Design review of a minibinder against a Rhodospirillales aerotaxis receptor

The target was an aerotaxis receptor from Rhodospirillales, possibly a single domain of it.

Target sequence: MSDSQRIAELTSELSDVMARKLEEIKKVTGTTRILALNALIEAARAGEAGKGFAVVAGEVKHVSETIDGITKSLEEDMNHAIAELSSVAKAMNDGQ

Starting binder sequence: GPTPRQKRRLRAALRKLIRSIEDLLRRVIAAGNSPATRRFIRTLREVIRRLKYALSQMERGNYSIEILLTALRAILLLVNGIRDYFR

Folding the sequences together gives this model.
């Protein structure tokens, strides 16, 4: 299985898991809804979501090595966006 | 939750990425009209659409995990498209 197929599968699995967990959380009311969402975000960060961000960063590096000279700015921007996405996801998990 | 600074930094990073992809798109359009080039152009336009959608949601205050994953999936689509075009 290619790296790009592995990334696509991982991202799809994360999306499916989160959709199912969000439905469970919607059944919870009151103040426990926030705690359940935090737990779901922490599970995603500790598992498939964290892996997804790391795999994408590795793929960005491989793509940049392939596209000599055209894509250094693009690589920097992709990695910066991935880092900021990860930072915001972590902040959602840490602070609600 | 994310601070206003973290939100601003994320939006800025996405705007910069969109501009870089738009620059790549212009270069690919100028490169020719082969079937592979047309396919890559369609991919680049789709990536831009998805990133602009995610950015617009964030501008409305939506930083849900679904929106963050939308942006990440768009970056994955870009990576896959680049690998296909330059393989």
């Amino acid at each position: 299985m290619s790296d790009s197929q592995r990334i696509a599968e991982l991202t799809s699995e994360l999306s499916d898991v989160m959709a199912r967990k969000l439905e469970e959380i919607k059944k919870v009311t009151g103040t426990t809804r926030i705690l359940a969402l935090n737990a779901l975000i922490e599970a995603a960060r500790a598992g498939e979501a964290g892996k997804g961000f790391a795999v994408v960063a590795g793929e960005v590096k491989h793509v940049s090595e392939t596209i000599d000279g055209i894509t250094k700015s693009l690589e920097e921007d992709m990695n910066h966006a991935i880092a900021e996405l990860s930072s915001v996801a972590k902040a959602m998990n840490d602070g609600q | 939750g994310p601070t206003p600074r973290q939100k601003r930094r994320l939006r800025a990073a996405l705007r910069k990425l969109i501009r870089s992809i738009e620059d790549l798109l212009r270069r690919v359009i100028a490169a020719g009209n082969s079937p592979a080039t047309r396919r890559f152009i369609r991919t680049l336009r789709e990536v831009i659409r998805r990133l602009k959608y995610a950015l617009s949601q964030m501008e409305r205050g939506n930083y849900s995990i679904e929106i963050l994953l939308t942006a990440l999936r768009a970056i994955l689509l870009l990576v896959n498209g680049i690998r296909d075009y330059f393989r």

All structures and binding effects described here were predicted, and none was measured.

The first variant made the replacement I75V in helix 3 of the starting binder, which served as the parent sequence. The isoleucine had rested against target M78 and I82. Against the target, the I75V form was predicted to perform on a par with the parent. Valine kept target I82 but no longer reached M78, a loss that apparently cost little. Isoleucine was retained.

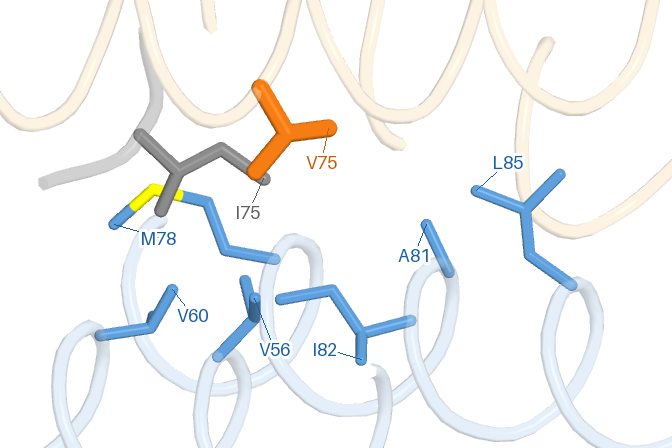
Binder replacement I75V, with the old side chain in gray, the new one in orange and target residues, including M78, I82 and L85, in blue. Here and below, any dashes link polar atoms that lie close in one sampled model; the description keeps to bonds found in a majority of the models.

R83H changed an arginine late in binder helix 3 that lay against target V63. This variant's predicted affinity rose above that of the parent sequence. Histidine sat against target K21 and hydrogen-bonded to E24, while binder I65 gained target D3, and binder L69 and L72 gained target I7. Helix 3 thus had different neighbours in the model, so the benefit may have come from the rearranged interface as much as from the hydrogen bond. R83H was carried forward.

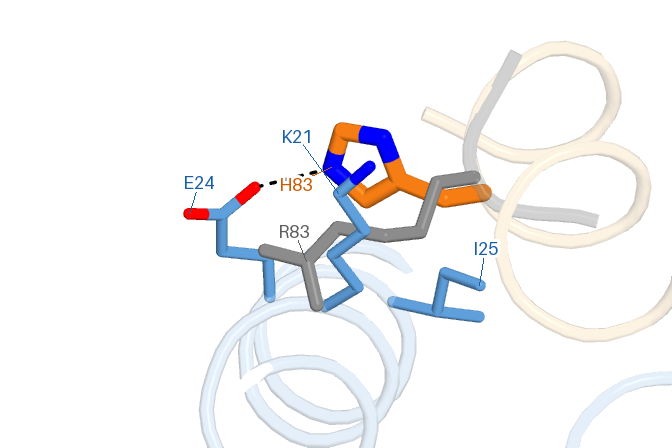
R83H near target K21, E24 and I25, with the old binder laid onto the new pose.

At the other end of helix 3, I65Y replaced an isoleucine touching target D3 and I7. Compared with the parent sequence, it produced tighter predicted binding. Tyrosine kept those partners, added target S4 and M92, and hydrogen-bonded to the backbone of N93. Binder L68 also gained target M92, and binder L69 gained target R6. Either the longer reach or a more polar group near the acidic D3 could have helped. I65Y was kept.

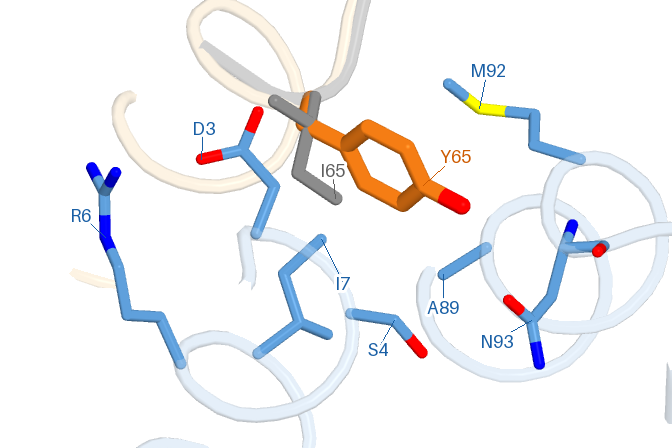
I65Y among target D3, S4, I7, M92 and N93.

P2W altered the binder's opening loop, where proline nestled against target V88, A91 and M92. The P2W form was predicted to perform far worse than the parent sequence. The complex could not be modelled reliably, leaving the tryptophan's contacts unknown. Its bulk may not have fitted the site, or the loop may have needed proline's rigidity. Proline stayed.

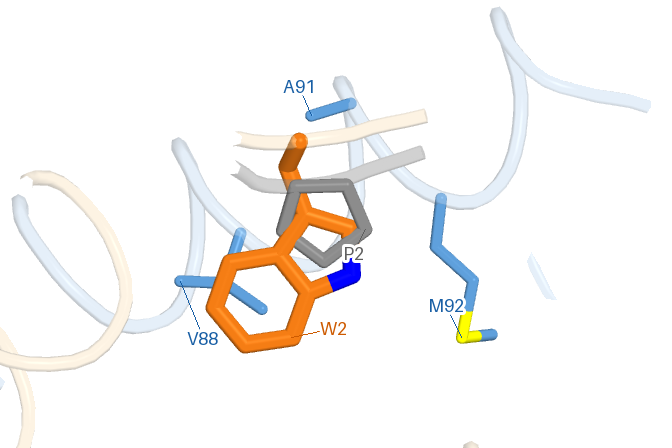
P2W beside target V88, A91 and M92.

L69V shortened a helix 3 leucine that met target R6 and I7. The variant's computed affinity stayed about level with that of the parent sequence. Valine held on to target I7 and gave up R6, suggesting that the contact with the arginine contributed little. The replacement was not adopted.

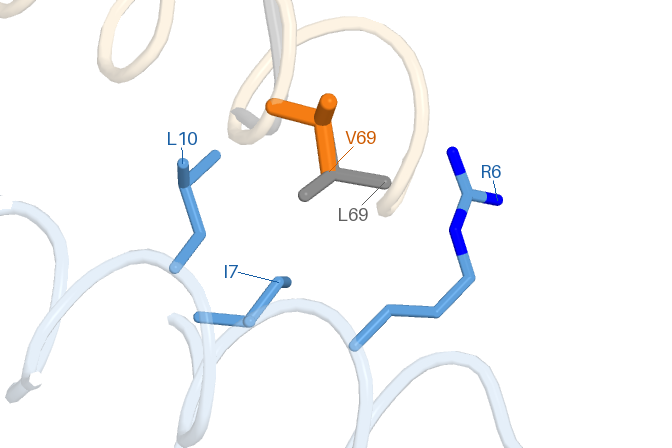
L69V with target R6, I7 and L10.

Y65S exchanged the binder tyrosine that touched target D3, S4, I7 and M92 and bonded to the N93 backbone. Relative to the parent sequence, it gave tighter modelled binding. Serine touched only target D3, and binder L68 lost target M92, so the contacts did not explain the gain. Since tyrosine had improved on isoleucine and serine on tyrosine, this position near the start of helix 3 may have favored polarity over bulk. Y65S entered the parent sequence.

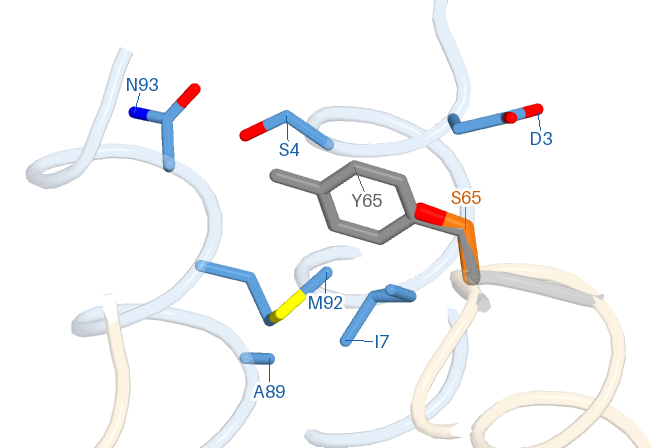
Y65S with target D3, S4, I7, M92 and N93.

I82M replaced a binder isoleucine late in helix 3 that leaned on target L74. Against the target, the I82M form was predicted to perform far better than the parent sequence. Methionine kept L74 and extended to target T71. Elsewhere, binder L24 gained target I70 and binder L69 gained target L10. The longer, unbranched side chain probably fitted this largely nonpolar surface better and may have helped the binder settle along its length. I82M was carried forward.

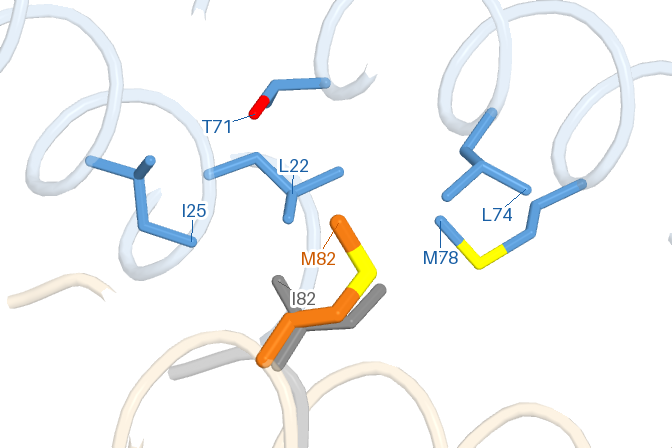
I82M among target L22, I25, T71, L74 and M78.

L68M changed a helix 3 leucine surrounded by target I7, L85, V88 and A89. This variant's affinity was expected to remain close to that of the parent sequence. Methionine retained target I7 and V88 but lost L85 and A89, which suggested that the exact fit here was not critical. Leucine remained.

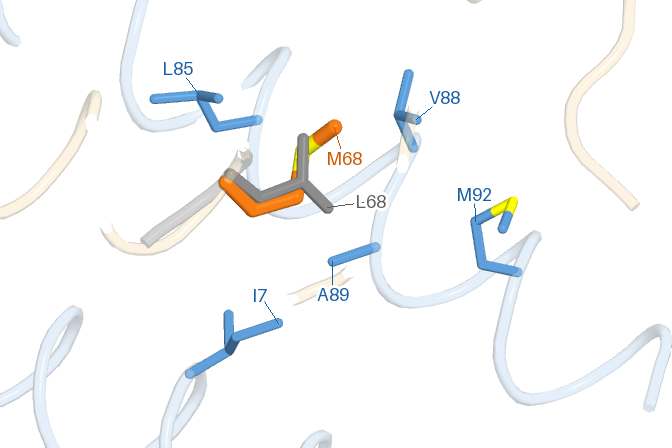
L68M with target I7, L85, V88 and A89.

L68K put a positive charge in place of the same leucine, amid target I7, L85, V88 and A89. It produced predicted binding roughly equivalent to that of the parent sequence. Lysine kept all of those partners except V88. Its hydrocarbon stem could plausibly stand in for leucine while its charged tip reached solvent. The parent was unchanged.

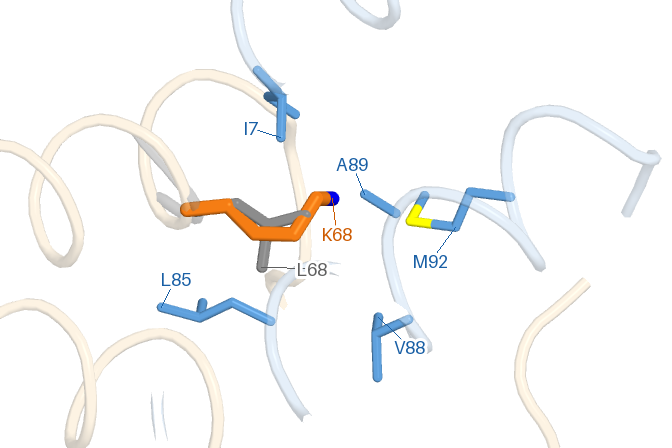
L68K with target I7, L85, V88 and A89.

G1E added an acidic side chain to the binder's first residue, whose backbone hydrogen-bonded to the backbone of target A91. In the predictions, the G1E form performed about as well as the parent sequence. The hydrogen bond persisted, as might be expected of an interaction that needs no side chain. Glycine was kept.

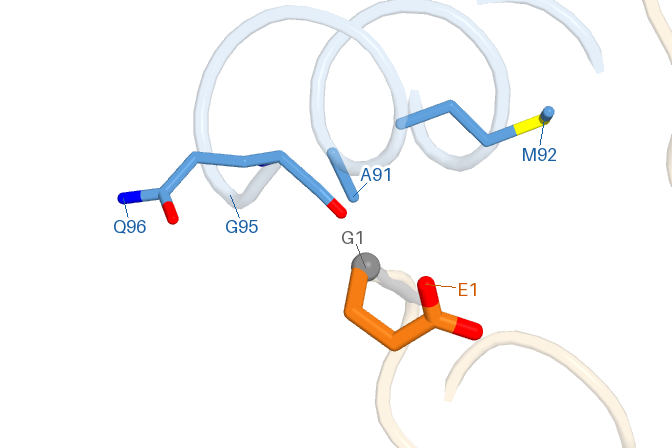
G1E near target A91, M92, G95 and Q96.

G1H placed an imidazole ring on that same residue, the backbone partner of target A91. The variant's modelled affinity stayed about level with that of the parent sequence. Histidine made the same backbone bond and nothing further. Together with G1E, this suggested that the side chain here mattered little, and glycine again stayed.

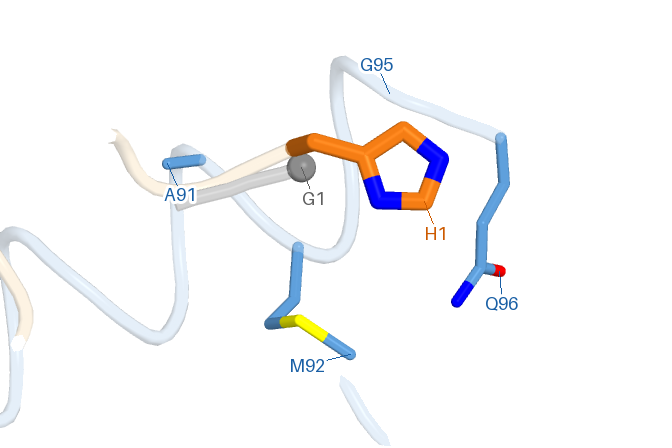
G1H near target A91, M92, G95 and Q96.

In binder helix 1, Q6T replaced a glutamine that hydrogen-bonded to target S87. Compared with the parent sequence, it gave much the same predicted binding. Threonine lost the bond but lay against target S87 and V88. The new packing may have offset the loss, or the bond may have been worth little in competition with water. Q6T was set aside.

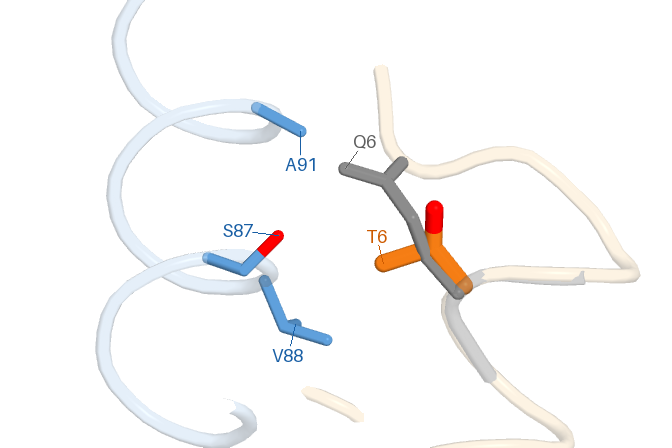
Q6T beside target S87, V88 and A91.

M58I changed a methionine in binder helix 2 that only grazed target L85. The M58I form was computed to perform on a par with the parent sequence. Isoleucine made no lasting contact with the target, although binder Y63, in the following loop, gained target M92. Position 58 was probably too peripheral for this conservative replacement to matter, and methionine was retained.

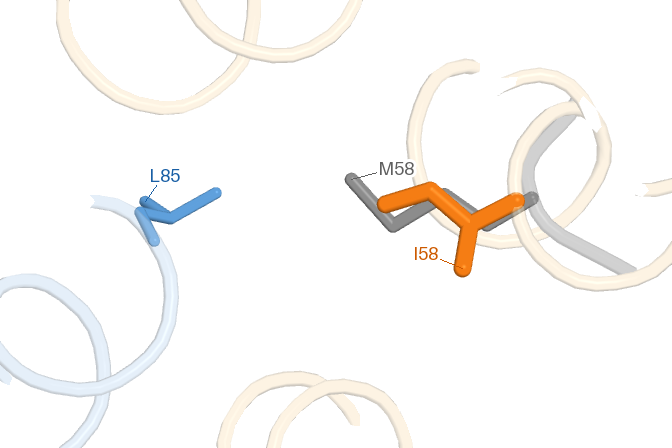
M58I with target L85.

R9N removed a helix 1 arginine that lay along target E84 and formed a salt bridge with it. The variant's predicted affinity held near that of the parent sequence. Asparagine only brushed E84, and the salt bridge was gone. Exposed charge pairs often yield little net benefit because both partners must shed water, which may have been the case here. Arginine stayed.

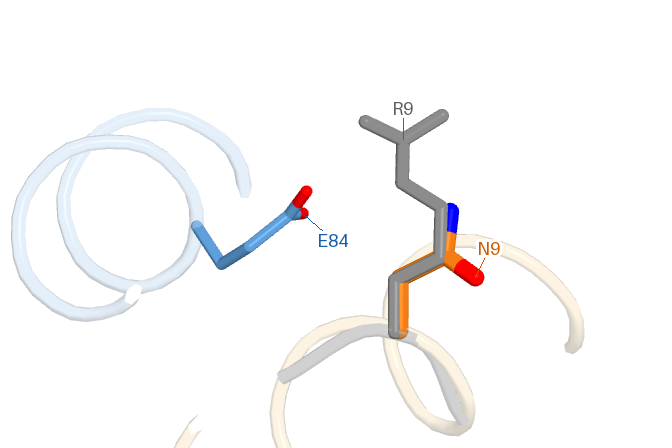
R9N opposite target E84.

I75Y introduced an aromatic ring midway along helix 3, where isoleucine now touched target L14, M78 and I82. Relative to the parent sequence, it produced far looser predicted binding. Tyrosine kept target M78 and I82, traded L14 for M18 and hydrogen-bonded to the M78 backbone. In helix 1, binder L17, S20 and R27 gained target A81, L74 and T66, respectively. In helix 3, however, binder L68 lost target L85, and binder L69 lost target R6 and L10. The ring was probably too large for the site and shifted the start of helix 3 out of place, at a cost the new contacts did not repay. I75Y was dropped.

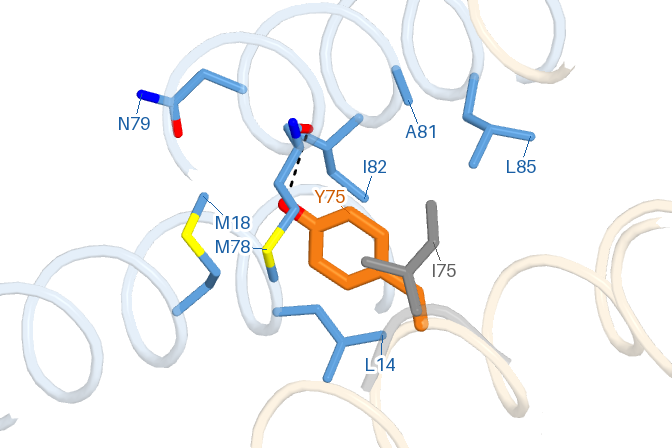
I75Y among target L14, M18, M78, I82 and L85.

I41A trimmed a helix 2 isoleucine that had no persistent contact with the target. The I41A form was predicted to perform much like the parent sequence. Alanine made no such contact either, so distance from the interface was the likely explanation. The result did not establish whether the binder's own fold would be as stable. Isoleucine was kept.

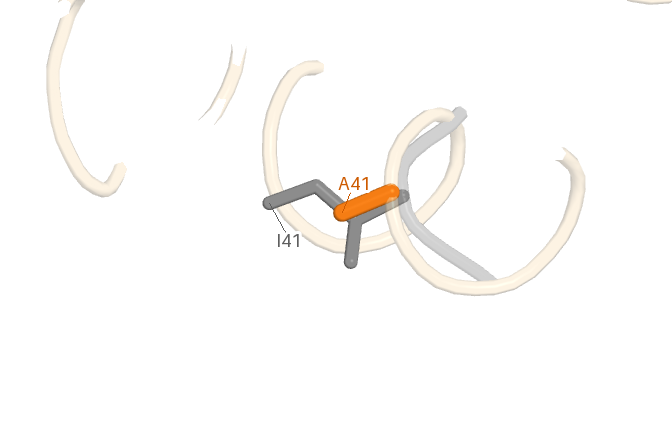
I41A in the binder, with no target residue close enough to be drawn.

The best design overall was the one reached with I82M. It differed from the start by I65S+I82M+R83H, had a confidently modelled interface and was predicted to bind far better than the starting binder.

Final binder sequence: GPTPRQKRRLRAALRKLIRSIEDLLRRVIAAGNSPATRRFIRTLREVIRRLKYALSQMERGNYSSEILLTALRAILLLVNGMHDYFR

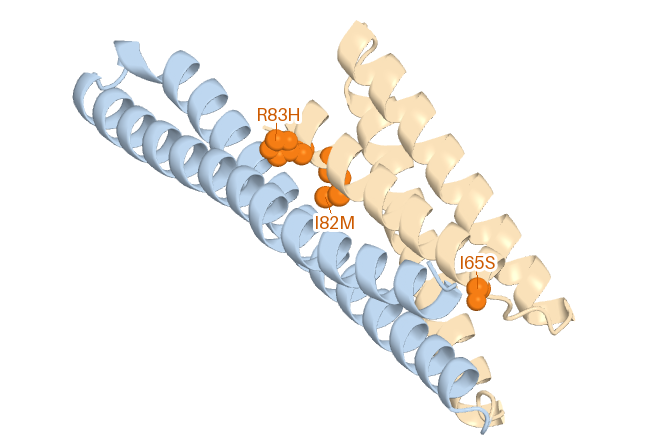
The whole final complex, with the target in pale blue, the binder in pale orange and the side chains that differ from the start as orange spheres.

The predictions favored a binder that laid a nonpolar face of helix 3 along the target. Binder L68, L69, A71 and L72 covered target I7, L10 and L85; binder I75, L76, L78 and V79 covered target L14, V17, M18, M78 and I82; and binder M82 and F86 reached target T71, L74, I25 and I67. Helix 1 supplied a second strip, with binder L10, A13, L17 and L24 running from target V88 to I70, and binder K16 and S20 making polar bonds to target D77. Many of these positions were never varied, so their roles rested on the modelled structure alone.

Among the tested positions, the predictions favored flexible, nonpolar methionine at binder 82, histidine at 83 beside target K21 and E24, and small, polar serine at 65 beside target D3. They also favored keeping proline at binder 2 and a compact aliphatic residue at 75, although valine was tried there only before the interface rearranged. Binder positions 1, 6, 9, 41, 58, 68 and 69 tolerated the replacements tried without clear benefit. The changes to avoid were tryptophan at 2 and tyrosine at 75, both large aromatic rings in place of compact side chains and both predicted to weaken binding greatly.